The starting design is a 68-residue helical minibinder against the UPF0235 protein FRD01_16450 from Microvenator marinus. All structures and binding effects described here are computed predictions, with no measurements behind them.

Target sequence: MSVFEAKDGGTLIRVYAAPRASKEAVIGEFDGMLKVAVKAPPVDGAANKAFEKFLGKKLGSPVTLVSGASGRRKVFWVEMDPEDVAARLA

Starting binder sequence: SPEDDEYISFDEAMALVRKYFAAGEVTREDFNRYASILISLHRQGASARAIDDVFDAFLDVVDERRAQ

Predicted complex (target, then binder):
């Protein structure tokens, strides 16, 4: 599966939730996923909102958690073409 | 720590609030409330943290609506 996959008029973003960090960032690719760090523990419910906020800010568009609410492997969706998503998260 | 945070700007927050409303994620009442608060804070010269805190509260409303 690719990091970014076209779905339902938008893009699925496969995320690996990195360990809690003092600075939120896209770190790189890991195991076919985008490695992203936020300030909350990666398996905490608060972390899911933090990921949505961080990605939403970077993309300028609402981001929705689709799966992985309690795990480090998470999938989000955004109403944006995969090429635009990839460019903004580079 | 708050010093390490990259706070959402007024322009970014307003753009997202509008897009959440356009996507049907919040009610018109939700939109009117949070847009008005953000605009008022911006006019008052409120801190970046104040804008960011209001946007966090808005995202909590989005979560509430998604759970319904």
């Amino acid at each position: 599966m690719s990091v970014f996959e076209a779905k339902d008029g938008g893009t699925l973003i496969r995320v690996y939730a990195a360990p809690r960090a003092s600075k939120e960032a896209v770190i790189g690719e890991f195991d076919g996923m985008l490695k992203v760090a936020v300030k909350a523990p990666p398996v905490d419910g608060a972390a899911n909102k933090a990921f949505e906020k961080f990605l939403g800010k970077k993309l300028g568009s609402p981001v929705t958690l689709v799966s992985g609410a309690s795990g480090r492997r998470k999938v989000f969706w955004v109403e944006m073409d995969p090429e635009d998503v990839a460019a903004r998260l580079a | 720590s708050p010093e390490d945070d990259e706070y959402i700007s007024f322009d970014e927050a307003m753009a997202l609030v509008r897009k959440y409303f356009a996507a049907g994620e919040v009610t018109r009442e939700d939109f009117n409330r949070y847009a008005s608060i953000l605009i008022s804070l911006h006019r008052q010269g409120a801190s970046a943290r104040a804008i960011d805190d209001v946007f966090d509260a808005f995202l909590d409303v989005v979560d509430e609506r998604r759970a319904q």

The binder lies against a lysine-rich target helix and the loop that follows it. From the binder's fourth helix, Asp52 and Asp56 form salt bridges with target Lys53, while Phe55 and Leu59 lie against that same lysine. Binder Asp60 pairs with target Lys49. Binder Arg66 reaches target Glu52 and Thr64, and binder Asp63 sits near the like charge of Glu52.

From the binder's second helix, Glu12 rests on target Lys57, and Leu16, Lys19 and Tyr20 cover target Gly56 and the Gly60–Ser61–Pro62 loop. The backbone of binder Tyr7 hydrogen-bonds to target Lys57.

Every mutation is in the binder. Each variant is built on and compared with the reference, the best design up to that point.

## Positions 6 and 56

Problem: Is p.Glu6Leu + p.Asp56Ser a predicted gain, loss or neutral change for binding?

Solution: A large predicted loss. Binder Glu6, in the first helix, only grazes target Lys57, but Asp56 makes a salt bridge with target Lys53 that neutral serine cannot replace. The variant has no reliable placement on the target. The lost bridge is a plausible cause, though the two mutations cannot be separated here.

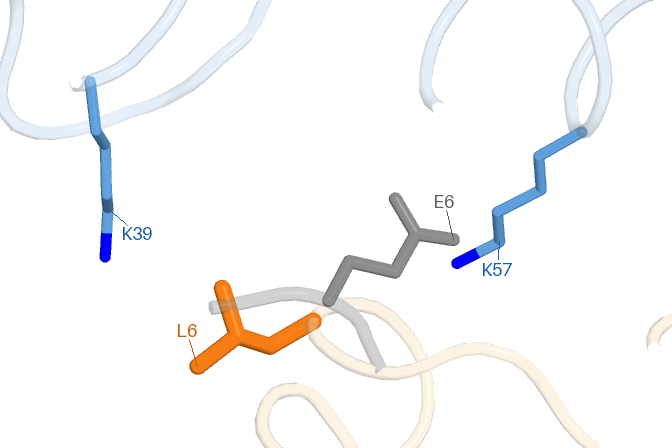
Binder p.Glu6Leu near target Lys39 and Lys57, with the old side chain gray, the new one orange and target residues blue. The close-ups each come from a single predicted structure, whose polar contacts are dashed; the description keeps to bonds found in a majority of the models.

## Position 5

Problem: With p.Asp5Pro, would the modelled complex be more or less stable?

Solution: Less stable in the model. Binder Asp5 has no lasting contact with the target, so contacts do not explain why the variant's position becomes uncertain. Proline restricts the backbone and lacks an amide hydrogen, which may disturb the first helix.

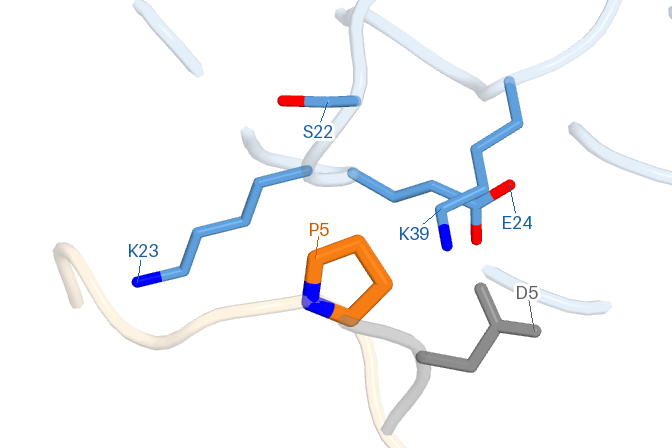
Binder p.Asp5Pro with target Ser22, Lys23, Glu24 and Lys39.

## Position 8

Problem: Is p.Ile8Asp expected to strengthen or weaken the complex?

Solution: It is expected to weaken it greatly. Binder Ile8 sits in a loop and just brushes target Lys57. Aspartate might seem a natural partner for lysine, yet no dependable binding arrangement emerges. Perhaps this position needs a nonpolar side chain to hold the loop in shape.

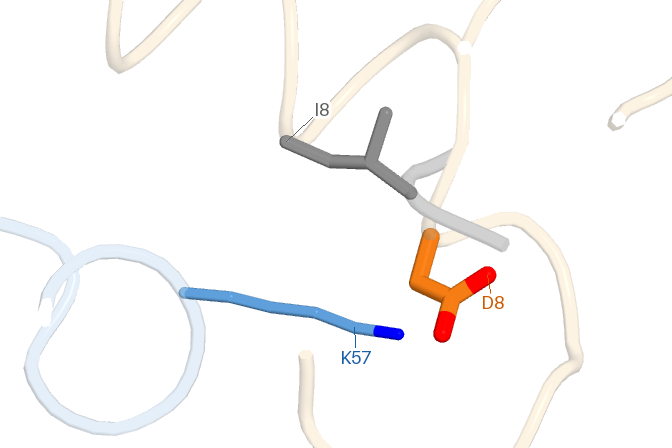
Binder p.Ile8Asp beside target Lys57.

## Position 16

Problem: Would p.Leu16Asn cost the binder its predicted grip?

Solution: Yes, the predicted grip loosens sharply. Binder Leu16 covers target Gly56, Gly60 and Ser61; with asparagine, the binder cannot be placed with confidence. Glycines leave the backbone open to close packing, which probably suits leucine better than a smaller, polar amide.

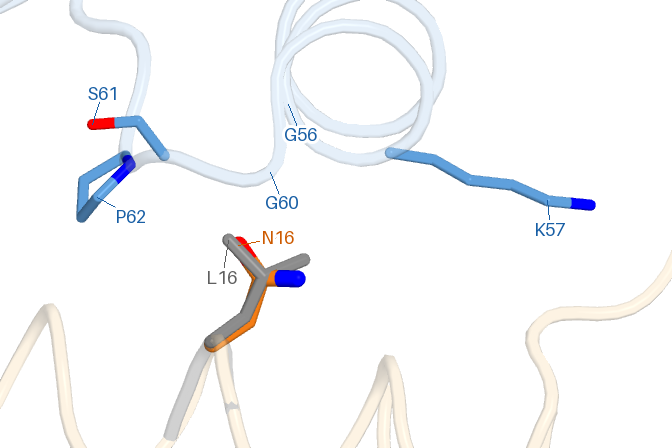
Binder p.Leu16Asn facing target Gly56, Gly60, Ser61 and Pro62.

## Position 56

Problem: Is p.Asp56Asn a predicted upgrade?

Solution: No, it is a major predicted downgrade. Binder Asp56 both packs against target Lys53 and pairs with its charge. Asparagine keeps nearly the same shape but is neutral, and the binding mode becomes uncertain. This points to the negative charge as the feature that matters.

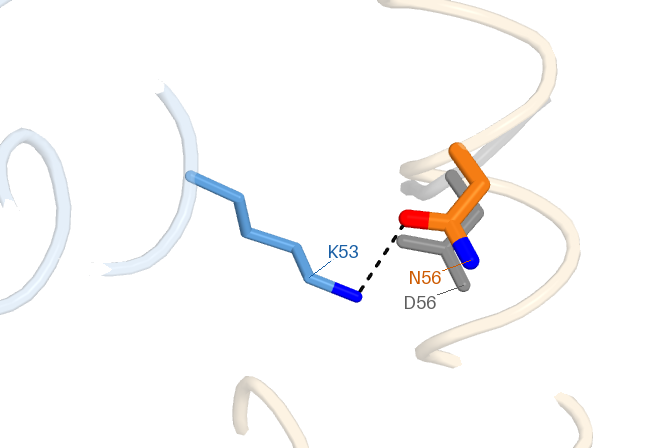
Binder p.Asp56Asn beside target Lys53.

## Positions 12 and 19

Problem: How does p.Glu12Asp + p.Lys19Phe change predicted binding?

Solution: It erodes predicted binding severely. Binder Glu12 rests on target Lys57, while Lys19 lies against target Pro62 and hydrogen-bonds to the backbone of target Gly60. Aspartate shortens the first side chain, and phenylalanine cannot donate that hydrogen bond. Either could explain why no convincing complex is found.

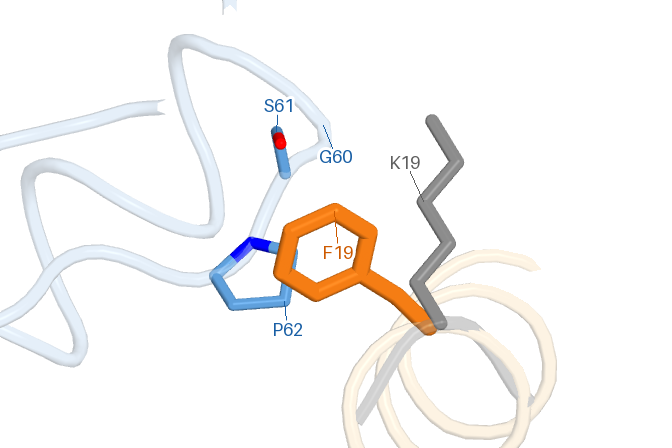
Binder p.Lys19Phe facing target Gly60, Ser61 and Pro62.

## Positions 8 and 20

Problem: Would you label p.Ile8Asp + p.Tyr20Ile a predicted gain, loss or neutral change?

Solution: A large predicted loss, with no trustworthy placement. Binder Tyr20 lies against target Pro62, and isoleucine lacks the flat aromatic face that suits a proline ring. However, p.Ile8Asp, next to target Lys57, is already very damaging alone, so we cannot tell what position 20 adds.

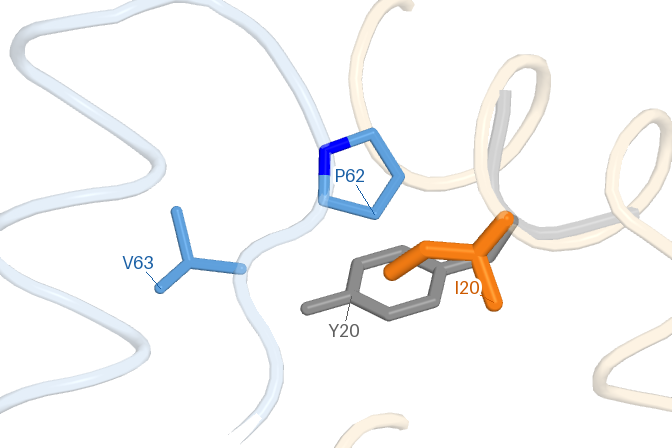
Binder p.Tyr20Ile near target Pro62 and Val63.

## Position 6

Problem: If p.Glu6Asp goes in, is the computed complex more or less stable?

Solution: More stable, by computation. Where binder Glu6 merely grazes target Lys57, Asp6 forms a salt bridge with target Lys39 and hydrogen-bonds to the backbone of target Glu24. It packs against both, and its own backbone hydrogen-bonds to Lys57. The shorter side chain seems to position its charge well enough to outweigh the nearby negative charge of Glu24. This variant becomes the reference.

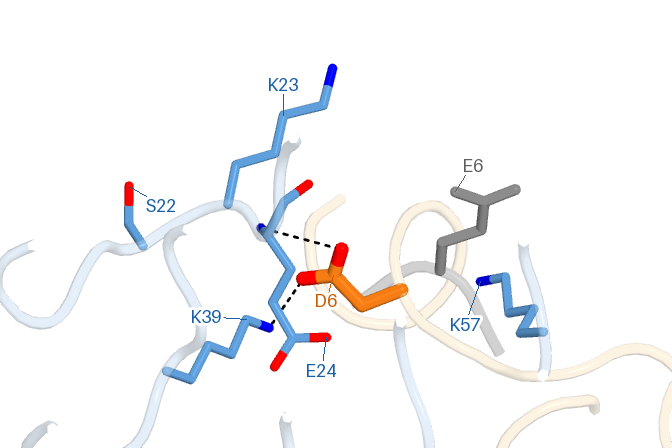
Binder p.Glu6Asp among target Glu24, Lys39 and Lys57.

## Position 6 again

Problem: Does p.Asp6Ala strengthen or weaken the modelled complex?

Solution: It weakens the modelled complex greatly. Alanine cannot make the salt bridge to target Lys39 or the side-chain hydrogen bond to target Glu24, and the binder has no well-defined position. Since glutamate also does less well, both charge and length appear to count. Asp6 stays.

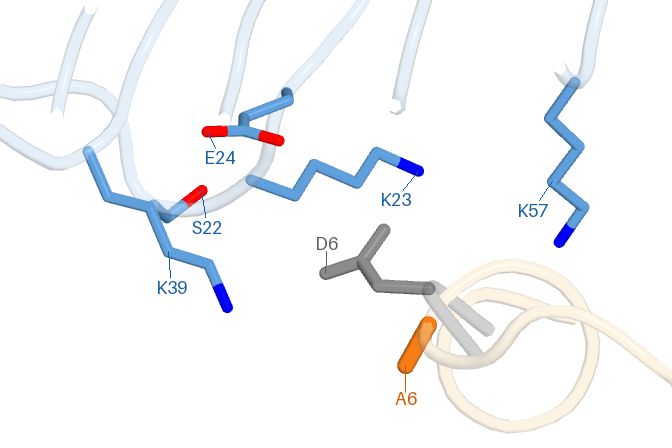
Binder p.Asp6Ala among target Glu24, Lys39 and Lys57.

## Position 60

Problem: Would p.Asp60Glu be expected to loosen the binder's grip?

Solution: Yes, a looser grip is expected. Binder Glu60 keeps the salt bridge with target Lys49, and binder Asp63 gains one too, but binder Leu59 loses its packing against that lysine. The longer acid may draw Lys49 away from the leucine, a cost that the extra charge pair apparently does not repay.

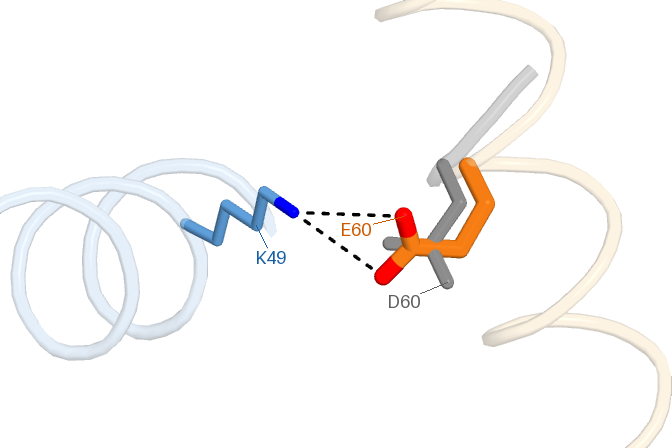
Binder p.Asp60Glu beside target Lys49.

## Positions 8 and 55

Problem: Is p.Ile8Phe + p.Phe55Tyr an upgrade in predicted binding?

Solution: Yes, a predicted upgrade. Binder Ile8 packs against target Lys57 in the reference, whereas Phe8 spans both Lys53 and Lys57. Binder Tyr55 rests on Lys53 as phenylalanine does. Aromatic rings are good partners for a lysine's long hydrocarbon stem.

Binder Glu12 also gains a salt bridge to Lys57, and Asp56 a backbone hydrogen bond with target Lys49. Binder Asp6 loses its backbone bond to Lys57 and its packing against target Glu24, but escapes that residue's like charge. Neither mutation can be credited alone, and both enter the reference.

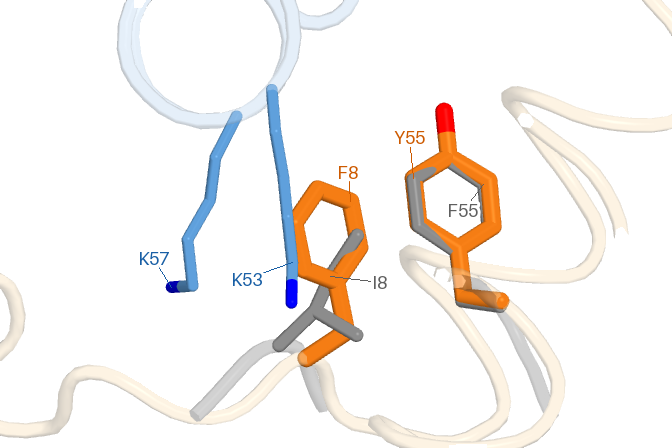
Binder p.Ile8Phe + p.Phe55Tyr with target Lys53 and Lys57.

## Position 25

Problem: What does p.Glu25Met do to predicted binding?

Solution: It boosts predicted binding. In this binder loop, glutamate and methionine alike only skim target Thr64, and binder Arg66 actually loses its hydrogen bond and packing with that threonine. The contacts therefore do not account for the gain. Met25 is carried into the reference.

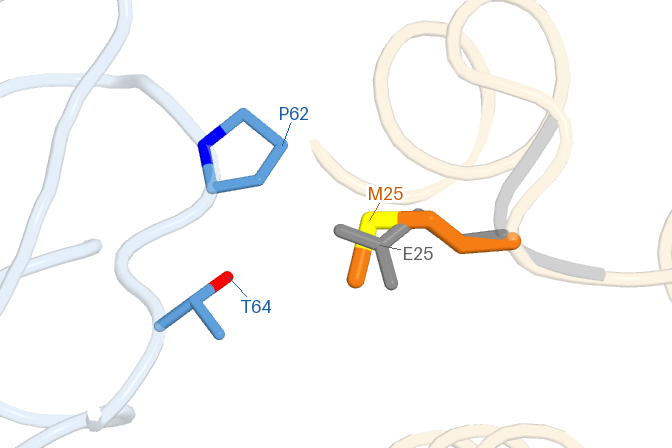
Binder p.Glu25Met near target Pro62 and Thr64.

## Position 7

Problem: Does p.Tyr7His count as a gain, a loss or neutral for predicted binding?

Solution: A predicted loss. In the current reference, binder Tyr7 has only a glancing contact with target Lys57. His7 makes a backbone hydrogen bond to that lysine, but binder Glu12 loses its salt bridge to it. The exchange suggests that Lys57 is better served by the acid.

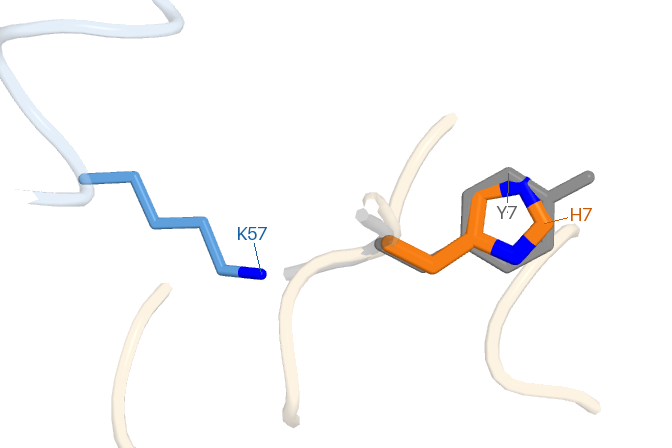
Binder p.Tyr7His beside target Lys57.

## Position 19

Problem: Would p.Lys19Ile make the predicted complex more or less stable?

Solution: Much less stable, as predicted. Binder Ile19 still touches target Pro62 but cannot hydrogen-bond to the backbone of target Gly60. Three other contacts go: binder Leu16 with Pro62, the Glu12 salt bridge to target Lys57, and the Asp56 backbone bond with target Lys49. Binder Tyr7 gains a backbone bond to Lys57 and Asp63 a salt bridge to Lys49, evidently too little in return. Lys19 may help set the alignment of the whole interface.

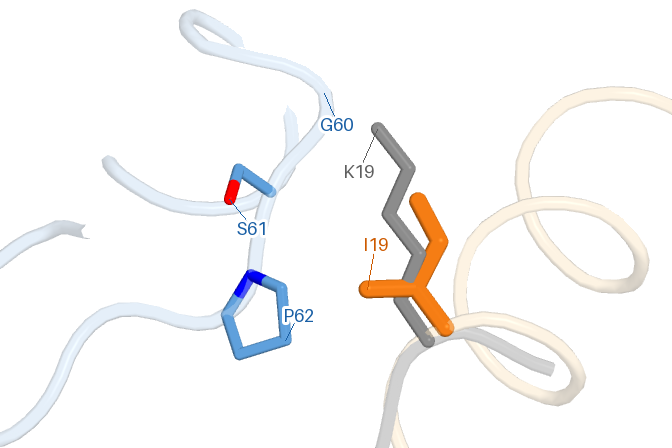
Binder p.Lys19Ile facing target Gly60, Ser61 and Pro62.

## Positions 7 and 52

Problem: Should we expect p.Tyr7Asp + p.Asp52Phe to strengthen or weaken the complex?

Solution: We should expect a far weaker complex. Binder Tyr7 hardly meets target Lys57, while binder Asp52 supplies one of two salt bridges to target Lys53. Phenylalanine removes that charge, and the variant finds no secure placement. The lost bridge is a likely contributor, but an acid in the loop may also do harm.

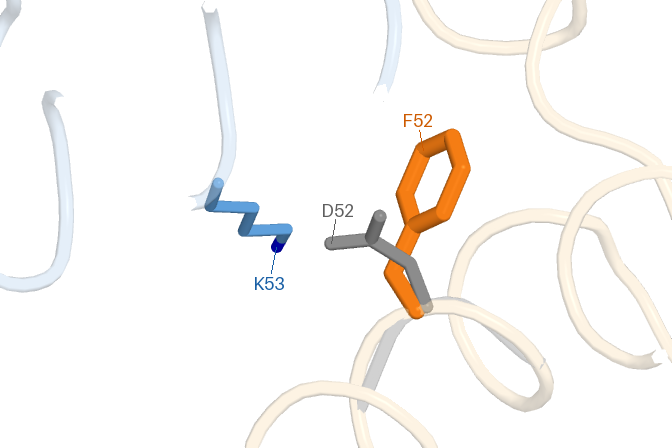
Binder p.Asp52Phe beside target Lys53.

## Position 56 again

Problem: Would the p.Asp56Trp variant lose grip in the model?

Solution: Yes, its modelled grip loosens drastically. Binder Asp56 now combines packing and a salt bridge at target Lys53 with a backbone bond to target Lys49. Tryptophan leaves the binding mode unresolved. Its bulk may hurt, but asparagine also fares badly, so missing charge is the simpler explanation.

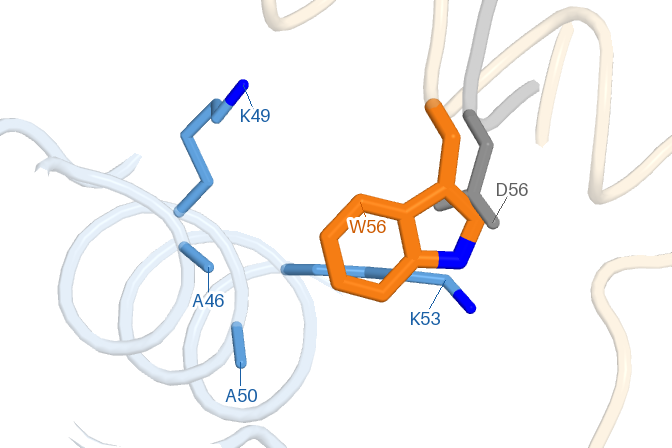
Binder p.Asp56Trp near target Ala46, Lys49, Ala50 and Lys53.

## Positions 12 and 16

Problem: Is p.Glu12Arg + p.Leu16Gln an expected upgrade?

Solution: No, a steep downgrade is expected. Arginine replaces binder Glu12's salt bridge to target Lys57 with a like charge. Glutamine puts a polar group where binder Leu16 covers target Gly60, Ser61 and Pro62, echoing the earlier asparagine. No reliable complex emerges, and either mutation could be responsible.

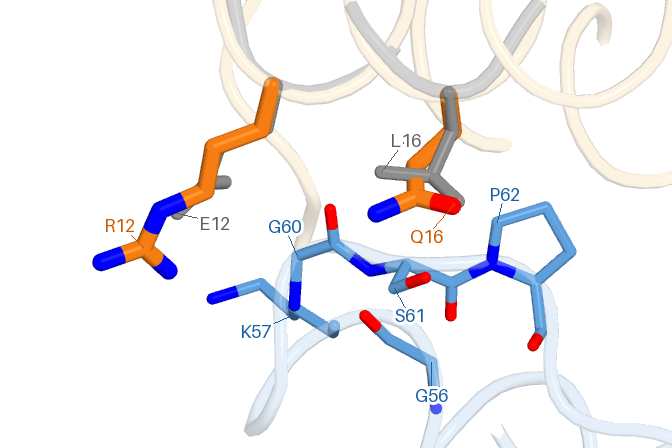
Binder p.Glu12Arg + p.Leu16Gln facing target Lys57, Gly60, Ser61 and Pro62.

## Position 19 again

Problem: How does p.Lys19Gln alter computed binding?

Solution: It erodes computed binding heavily. Glutamine can donate a hydrogen bond, so it might seem able to replace binder Lys19 at target Gly60 and Pro62, yet the binder's placement becomes uncertain. Taken with isoleucine, this suggests that lysine's reach, its positive charge or both are needed.

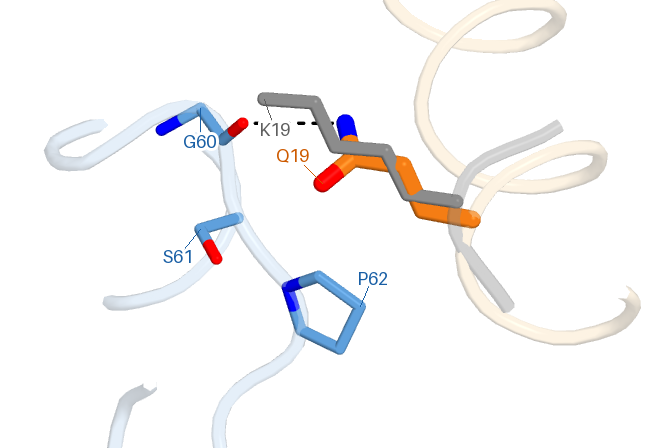
Binder p.Lys19Gln facing target Gly60, Ser61 and Pro62.

## Positions 8 and 12

Problem: Which predicted label fits p.Phe8Gln + p.Glu12Phe: gain, loss or neutral?

Solution: A large predicted loss. The variant gives up binder Phe8's ring against target Lys53 and Lys57, along with Glu12's salt bridge to Lys57, and no credible arrangement is found. A ring at position 12 apparently cannot make up for this, though the individual effects remain unknown.

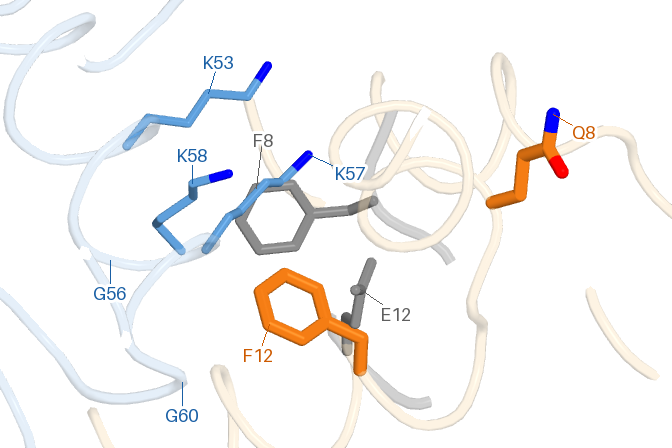
Binder p.Phe8Gln + p.Glu12Phe near target Lys53, Gly56 and Lys57.

## What the target wants

The best design overall carries p.Glu6Asp + p.Ile8Phe + p.Glu25Met + p.Phe55Tyr. Its predicted binding is far better than that of the starting design, and its interface is modelled with confidence.

Final binder sequence: SPEDDDYFSFDEAMALVRKYFAAGMVTREDFNRYASILISLHRQGASARAIDDVYDAFLDVVDERRAQ

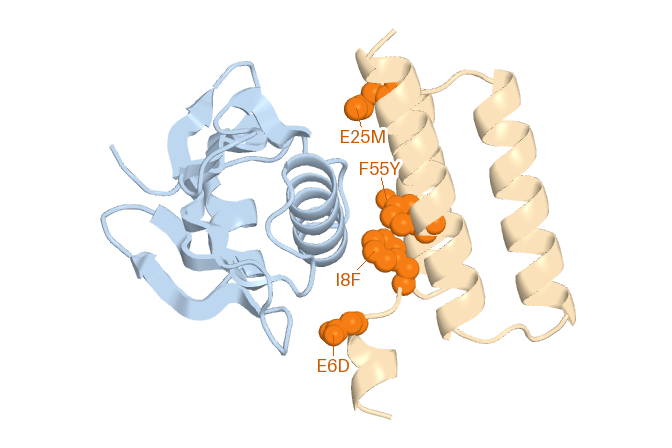
The whole final complex, with the target pale blue, the binder pale orange and side chains that differ from the start as orange spheres.

The predictions favor meeting the target's lysines with acids at their tips and hydrocarbon along their stems. Target Lys53 takes binder Asp52 and Asp56, with Phe8, Tyr55 and Leu59 packed around it. Target Lys57 takes binder Glu12 and Phe8, and target Lys49 takes binder Asp60 and Leu59. At the edge, binder Arg66 pairs with target Glu52.

On the target's Gly60–Ser61–Pro62 loop, the favored binder residues are nonpolar Leu16 and a long, charged Lys19 that reaches the backbone, with Tyr20 alongside, although that tyrosine is never tested alone. Asp6 and Met25 also help in the predictions, though neither is among the final design's main contacts.

The predictions argue against neutralizing binder position 56, making position 16 polar, replacing Lys19, or putting aspartate at position 8. They also disfavor proline at 5, alanine at 6, histidine at 7 and the longer acid at 60. Even a similar side chain deserves care, since aspartate outperforms glutamate at both 6 and 60.